# Side-chain substitutions in a nanobody designed against EthD

The target was the bacterial ethyl tert-butyl ether degradation protein EthD.

Target sequence: MHQMMVVCVGDETHRFDRNYYTHTHLPLALACWQDYGLISAEAFYPASDRSGWLSIGVYTFACQQDVNWALESEQTKRVMADVVHFTDATTVIRSHFIPF

Starting nanobody, numbered sequentially along its chain: QVQLVESGGGVVQPGRSLRLSCAASGFTISKYLTGWYRQAPGKQRELVASIEPGDGSTYYADSVKGRFTISRDNSKNTMYLQMNSLKPEDTAVYYCAKASVSSGGKATFVWGQGTQVTVSS

Computed backbone of the complex, before any changes:
């Protein structure tokens, strides 16, 4: 299993709809990337207001190659087009990671 | 508790039609992203069609556009796939699926058992 972390960077001046991200955007991402091995998607939110980030999405794939195939796919256009529905933040950091 | 049960599969000749049904229990079908997937022998499972919660916006794979129609009947808590102009390439096990989000914010699929569709002369 391989995981991708997607961090939405921002602060209180940005709009971020947590309910939409968790309950609408993550299901859409599952639908779009299931064909590329996406198993699950999880949302995390800062415990404090001054963390410097709005959300972390953790996307779990069956293998490393699946992450690259998903990101390069036409389905990623659908996922990215949905972003305006939950945030006006423009800075996104993506990172692959493994457990220690 | 959450269940999806497919029915309506069978053996048909090319050019004929079938309607698949997906009866949902343990959740309200109109409140979740749901859809149909299929898996042919030796191939990966692929998205055929999906229907969004609320307004019911639909998506179709290019291979089925214009031939297949996804719909739901909220009073029966059931999703349908109308499959017209069937081709041998449509032969597969068809699964219905529901995107689910746990209390911890984790999104995963719940799958039905599948129904076989065979298109052959």
């Amino acid at each position: 299993m391989h995981q991708m972390m997607v961090v939405c960077v921002g602060d209180e001046t940005h709009r971020f709809d947590r309910n939409y991200y968790t309950h609408t955007h993550l299901p859409l991402a599952l639908a779009c990337w299931q064909d590329y091995g996406l198993i699950s998607a999880e949302a995390f939110y800062p415990a404090s207001d001054r963390s410097g980030w709005l959300s972390i999405g953790v996307y779990t794939f069956a293998c490393q190659q699946d992450v690259n195939w998903a990101l390069e796919s036409e389905q990623t256009k659908r996922v990215m087009a949905d972003v305006v529905h939950f945030t006006d933040a423009t800075t996104v950091i993506r990172s692959h990671f493994i457990p220690f | 508790q959450v269940q999806l049960v497919e029915s309506g599969g069978g053996v048909v000749q090319p050019g004929r039609s079938l309607r698949l049904s997906c009866a949902a229990s343990g959740f309200t079908i109109s409140k979740y992203l749901t859809g149909w997937y299929r898996q042919a022998p030796g191939k990966q499972r692929e998205l055929v069609a999906s229907i969004e919660p609320g307004d019911g916006s639909t998506y179709y794979a290019d291979s089925v556009k214009g031939r297949f129609t996804i719909s739901r009947d909220n009073s029966k808590n059931t999703m349908y796939l109308q499959m017209n102009s069937l081709k041998p390439e449509d032969t597969a096990v068809y699964y219905c699926a529901k995107a689910s989000v746990s209390s911890g914010g984790k999104a995963t699929f719940v799958w039905g058992q599948g129904t076989q569709v065979t298109v052959s002369s």

All structures and binding effects were computed rather than measured, and may be mistaken.

## K106I

After K106I, the binder was predicted to hold the target more loosely than the starting design did. In the binder's CDR3, K106 had rested against target S40 and E42, whereas the variant could not be placed reliably. Losing a positive charge near the acidic E42 may have contributed.

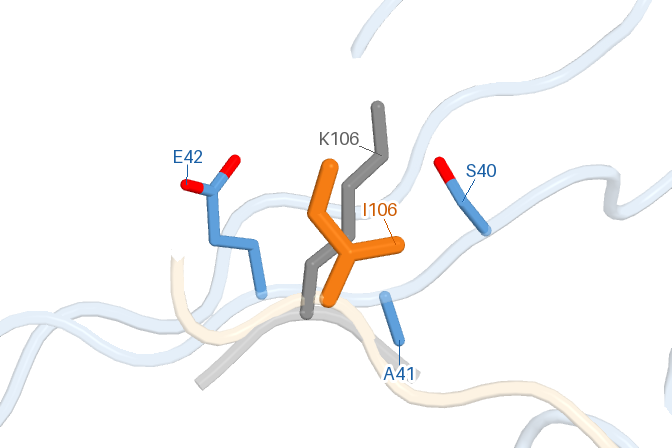
K106I beside target S40, A41 and E42, with the old side chain gray, the new one orange and target residues blue. These views use one predicted model apiece and draw its polar contacts as dashes; the text goes by what most predictions agree on, which may be fewer bonds.

## A107M

Modelled binding after A107M was weaker than for the starting design. This CDR3 alanine had touched target L26 and L30 while its backbone hydrogen-bonded to that of target A41. Methionine left the binding geometry uncertain, perhaps because a long side chain could not fit where the two backbones met.

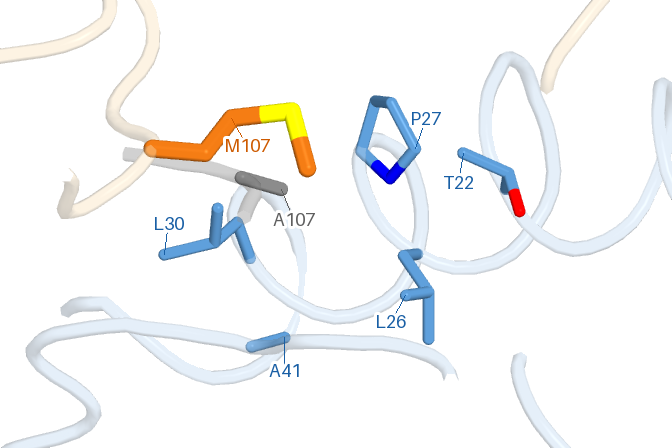
A107M with target L26, P27, L30 and A41.

## L33Q

Against the starting design, L33Q was predicted to make a far better binder. Leucine at this CDR1 position had contacted target P27. Glutamine kept that contact and also reached target A31, a helical turn away, while binder Y59 gained packing against target Q75. The longer, unbranched side chain may have lain more easily along the helix. This variant became the current lead.

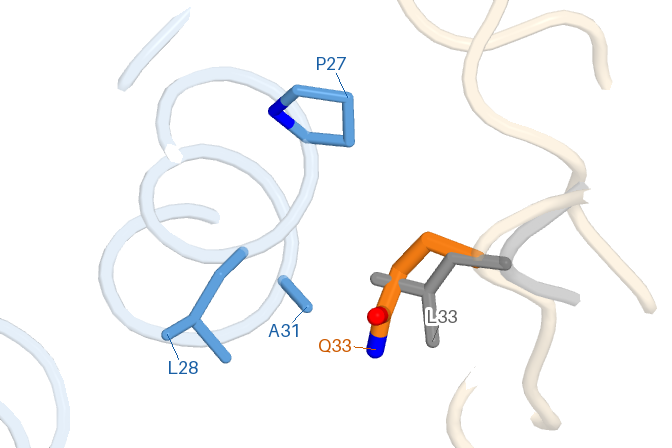
L33Q with target P27, L28 and A31.

## P53A

The current lead was changed by P53A, and a large impairment of computed binding followed. Binder P53, in CDR2, had made no persistent contact with the target, and the variant had no dependable placement, so contacts did not explain the result. Proline's rigid ring may have helped shape the loop.

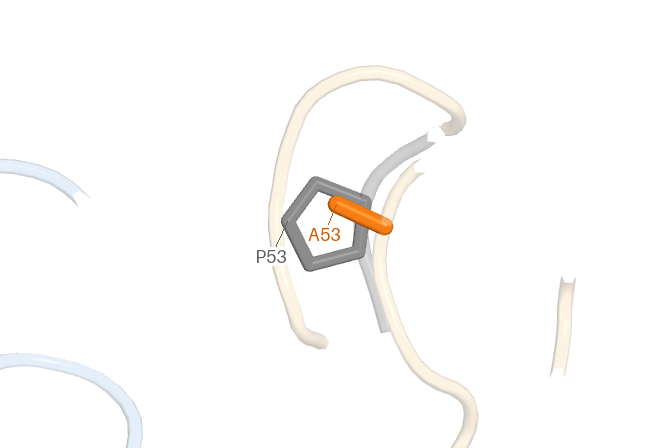
P53A, with no target residue near enough to be drawn.

## F109L

There was reason to expect that F109L made binding weaker than the current lead's. The CDR3 phenylalanine had spanned target L30, A31 and Q34. Leucine retained L30 and Q34 but lost A31, suggesting that hydrophobic character was not enough without coverage of this part of the helix.

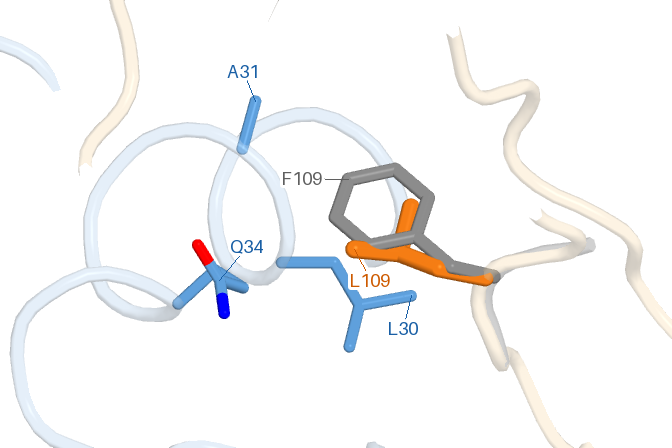
F109L with target L30, A31 and Q34.

## Y59N

For the binder carrying Y59N, predicted association was strongly disfavored relative to the current lead. Binder Y59, in CDR2, had hydrogen-bonded to target Q75 and lain against both Q75 and R78. No trustworthy arrangement emerged with asparagine, which can form hydrogen bonds but probably lacked the ring's reach and surface.

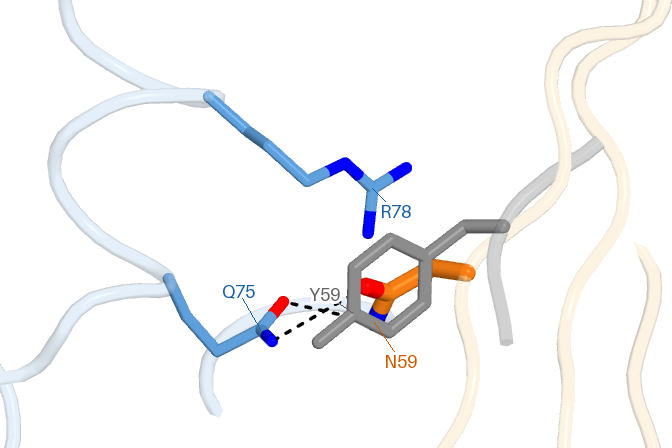
Y59N with target Q75 and R78.

## A107L

After A107L, the binder was expected to grip the target far more loosely than the current lead did. The modelled complex was too uncertain to show whether alanine's contacts with target L26, L30 and A41 survived. Together with the methionine result, this suggested a site with little spare room, despite its hydrophobic neighbors.

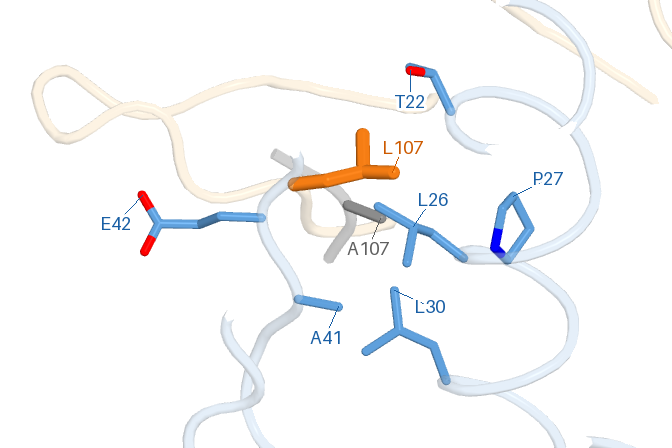
A107L with target L26, P27, L30, A41 and E42.

## V101I

Computed binding after V101I was much weaker. In the current lead, this CDR3 valine touched target H23, but the variant found no convincing position on the target. Isoleucine adds only a methylene group, so the size of the penalty hinted at a tight steric limit.

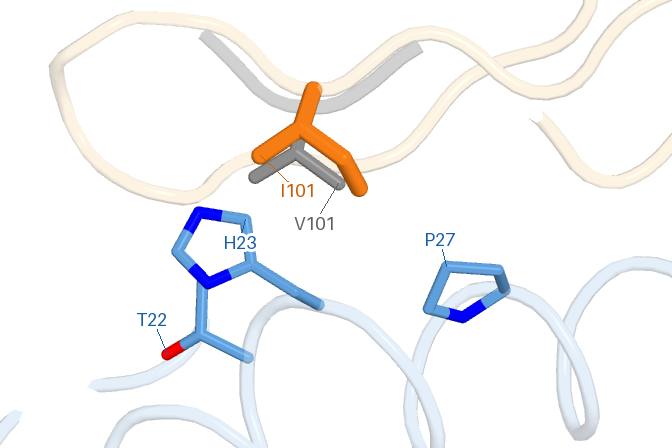
V101I with target T22, H23 and P27.

## V101N

Against the current lead, V101N was predicted to leave a far poorer binder. Valine's contact with target H23 gave way to an unresolved interface. Asparagine is similar in size but polar, so this position appeared to need both compactness and a nonpolar surface.

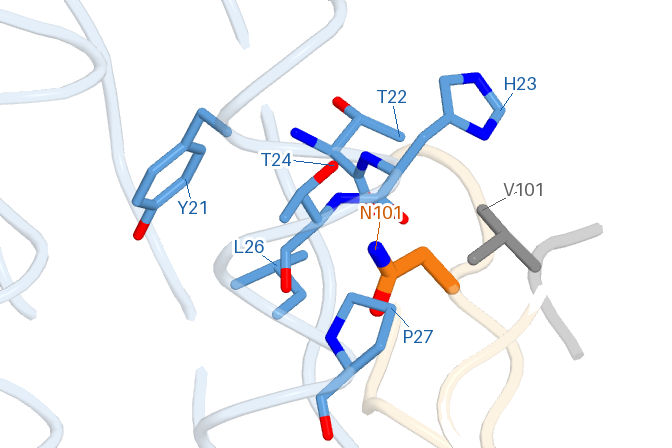
V101N laid onto the earlier design's pose, near target T22, H23, T24 and P27.

## Y59R

The binder was altered by Y59R, and modelled binding fell far below the current lead's. Tyrosine's contacts with target Q75 and R78 had no clear replacement, since the variant's orientation was in doubt. Arginine offered length, but its positive charge may have been repelled by target R78.

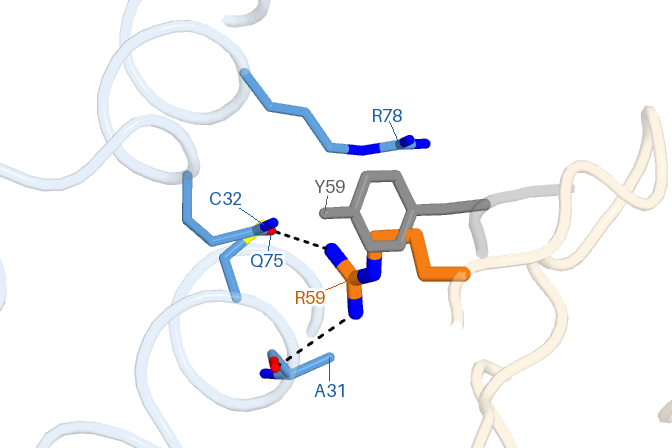
Y59R with target A31, C32, Q75 and R78.

## K106S

K106S was expected to make binding much weaker than the current lead's. Lysine had reached target S40 and E42, whereas serine yielded no well-defined complex. With hydrophobic and small polar replacements both disfavored, lysine's length, charge or both seemed to matter.

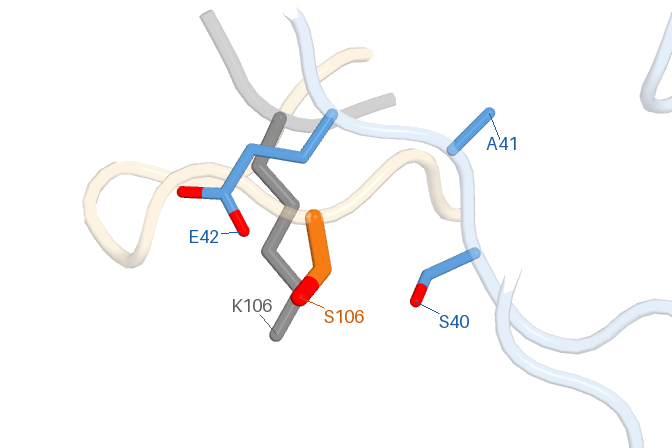
K106S laid onto the earlier design's pose, beside target S40, A41 and E42.

## Y59K

With Y59K, computed association was heavily disfavored relative to the current lead. No contacts could be assigned reliably in place of tyrosine's with target Q75 and R78. Like arginine, lysine removed the aromatic ring and introduced a positive charge where target R78 lay close, and either change could have been costly.

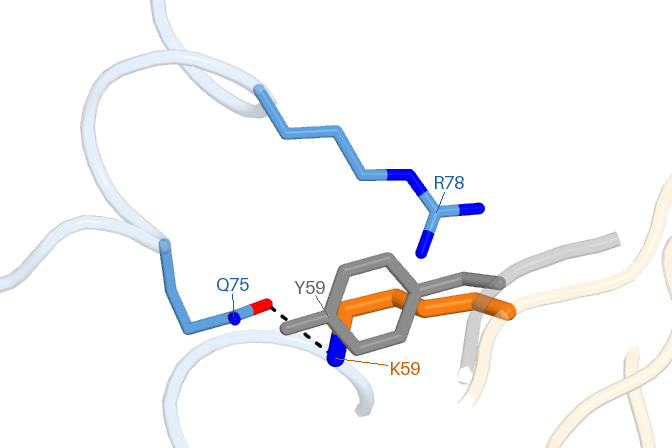
Y59K with target Q75 and R78.

## Q33M

After Q33M, the binder was predicted to hold on less tightly than the current lead, which still carried L33Q alone. Glutamine had touched target P27 and A31; methionine kept A31 but exchanged P27 for L28. Both side chains are unbranched and similar in length, so the polar amide may have mattered as well as the shape.

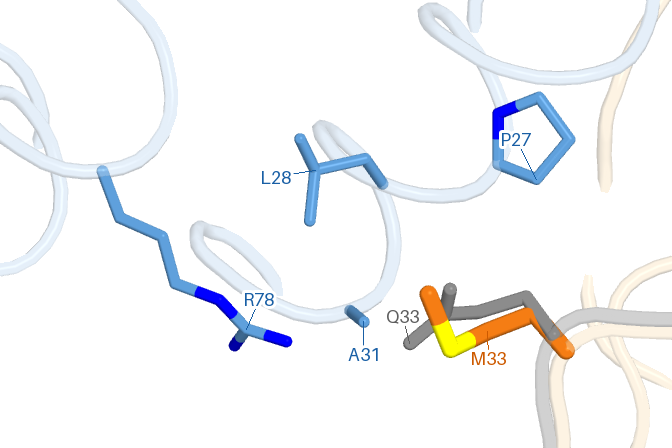
Q33M with target P27, L28, A31 and R78.

## F109I

Predicted binding after F109I was stronger than the current lead's. Isoleucine kept the contacts with target L30 and A31, gave up Q34 and gained P27, and the binder shifted on the target. Binder Q33 moved from target P27 and A31 to T24 and L28, while the binder's framework Y37 moved from target Q34 to A31.

Because its isomer leucine had fared poorly, isoleucine's branching next to the backbone was a plausible source of the improved fit. This variant, carrying L33Q and F109I, became the current lead.

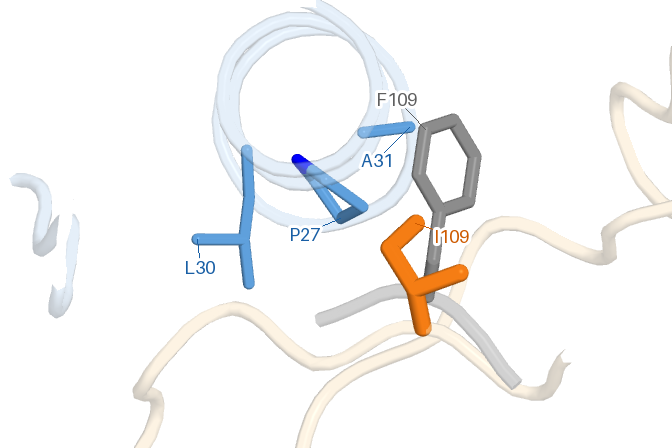
F109I with the old binder laid onto the new pose, beside target P27, L30 and A31.

## I109Y

Compared with the current lead, I109Y was predicted to give a much poorer binder. Isoleucine had nestled against target P27, L30 and A31, while the tyrosine variant could not be positioned with any certainty. A bulky ring with a polar hydroxyl probably suited this nonpolar patch badly.

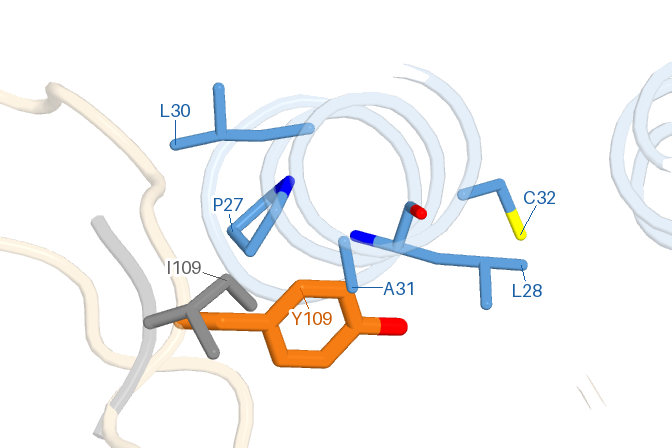
I109Y laid onto the earlier design's pose, near target P27, L28, L30, A31 and C32.

## Y59L

The current lead was changed by Y59L, and the computed consequence was a severe impairment of binding. In the shifted complex, tyrosine had lain against target R78 and A81; leucine kept only R78.

The effects spread further. Binder S50 lost its hydrogen bond to target R78, and binder E52 and D62 lost their salt bridges to target R78 and K77, respectively, although E52 gained packing against target Y20. The tyrosine may therefore have braced the surrounding polar network.

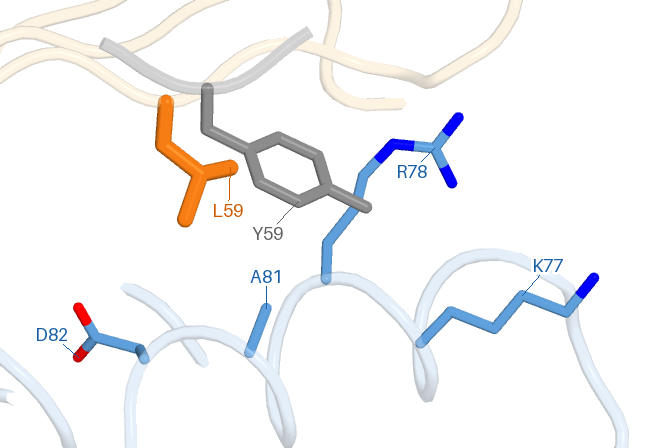
Y59L with target K77, R78, A81 and D82.

## Q33V

There was reason to expect that Q33V made binding far weaker. In the current lead, glutamine hydrogen-bonded to target Y20 and touched T24 and L28. The valine variant's binding mode remained undetermined, but its short, branched side chain could not supply that hydrogen bond and probably lacked the necessary reach.

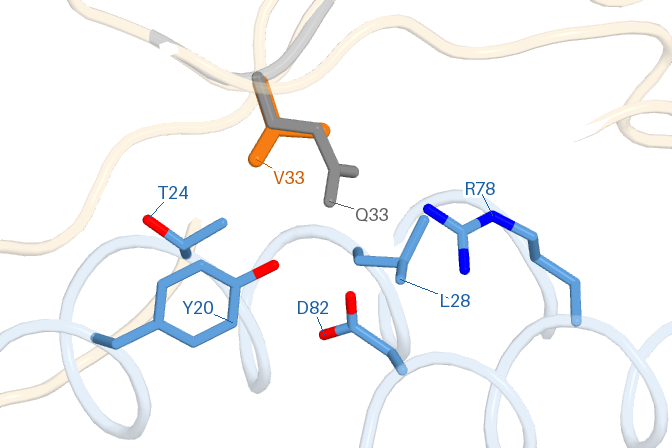
Q33V laid onto the earlier design's pose, near target Y20, T24, L28, R78 and D82.

## The final design and what EthD wants from a binder

The best design overall carried L33Q and F109I. It was predicted to bind far better than the starting nanobody, with moderate confidence in the modelled interface.

Final sequence: QVQLVESGGGVVQPGRSLRLSCAASGFTISKYQTGWYRQAPGKQRELVASIEPGDGSTYYADSVKGRFTISRDNSKNTMYLQMNSLKPEDTAVYYCAKASVSSGGKATIVWGQGTQVTVSS

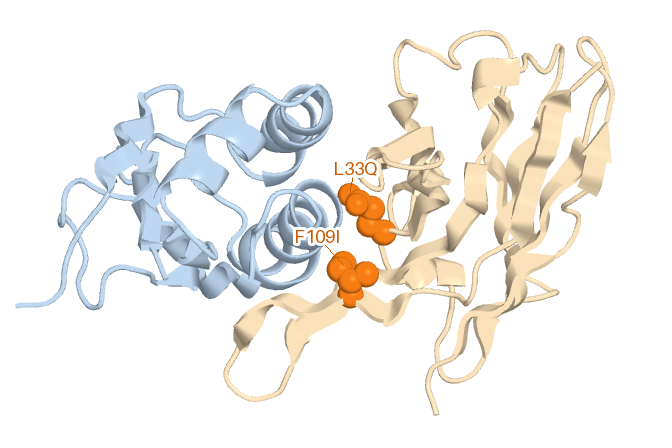
The whole final complex, with the target pale blue, the binder pale orange and the side chains introduced by L33Q and F109I as orange spheres.

The predictions favored a close fit to the target's helical surface from Y20 to A31. At binder position 33 they preferred glutamine, long and able to hydrogen-bond, to leucine, methionine or valine. At position 109 they preferred isoleucine, covering target P27, L30 and A31, to leucine or the aromatic residues tried. Elsewhere in CDR3 they favored a compact, nonpolar V101, a small A107 where the backbone paired with target A41, and K106 beside target E42.

Against the target helix bearing K77 and R78, they favored binder Y59 over every replacement, with binder S50, E52 and D62 supplying polar partners. Binder framework residues 44 to 47 also met the target around D35, Y36 and Q75, although neither they nor those polar partners were tested by substitution.

The changes to avoid, according to the predictions, were added bulk at binder positions 101 and 107, polarity at 101, and removal of Y59, K106 or P53, even though that proline made no lasting contact with the target.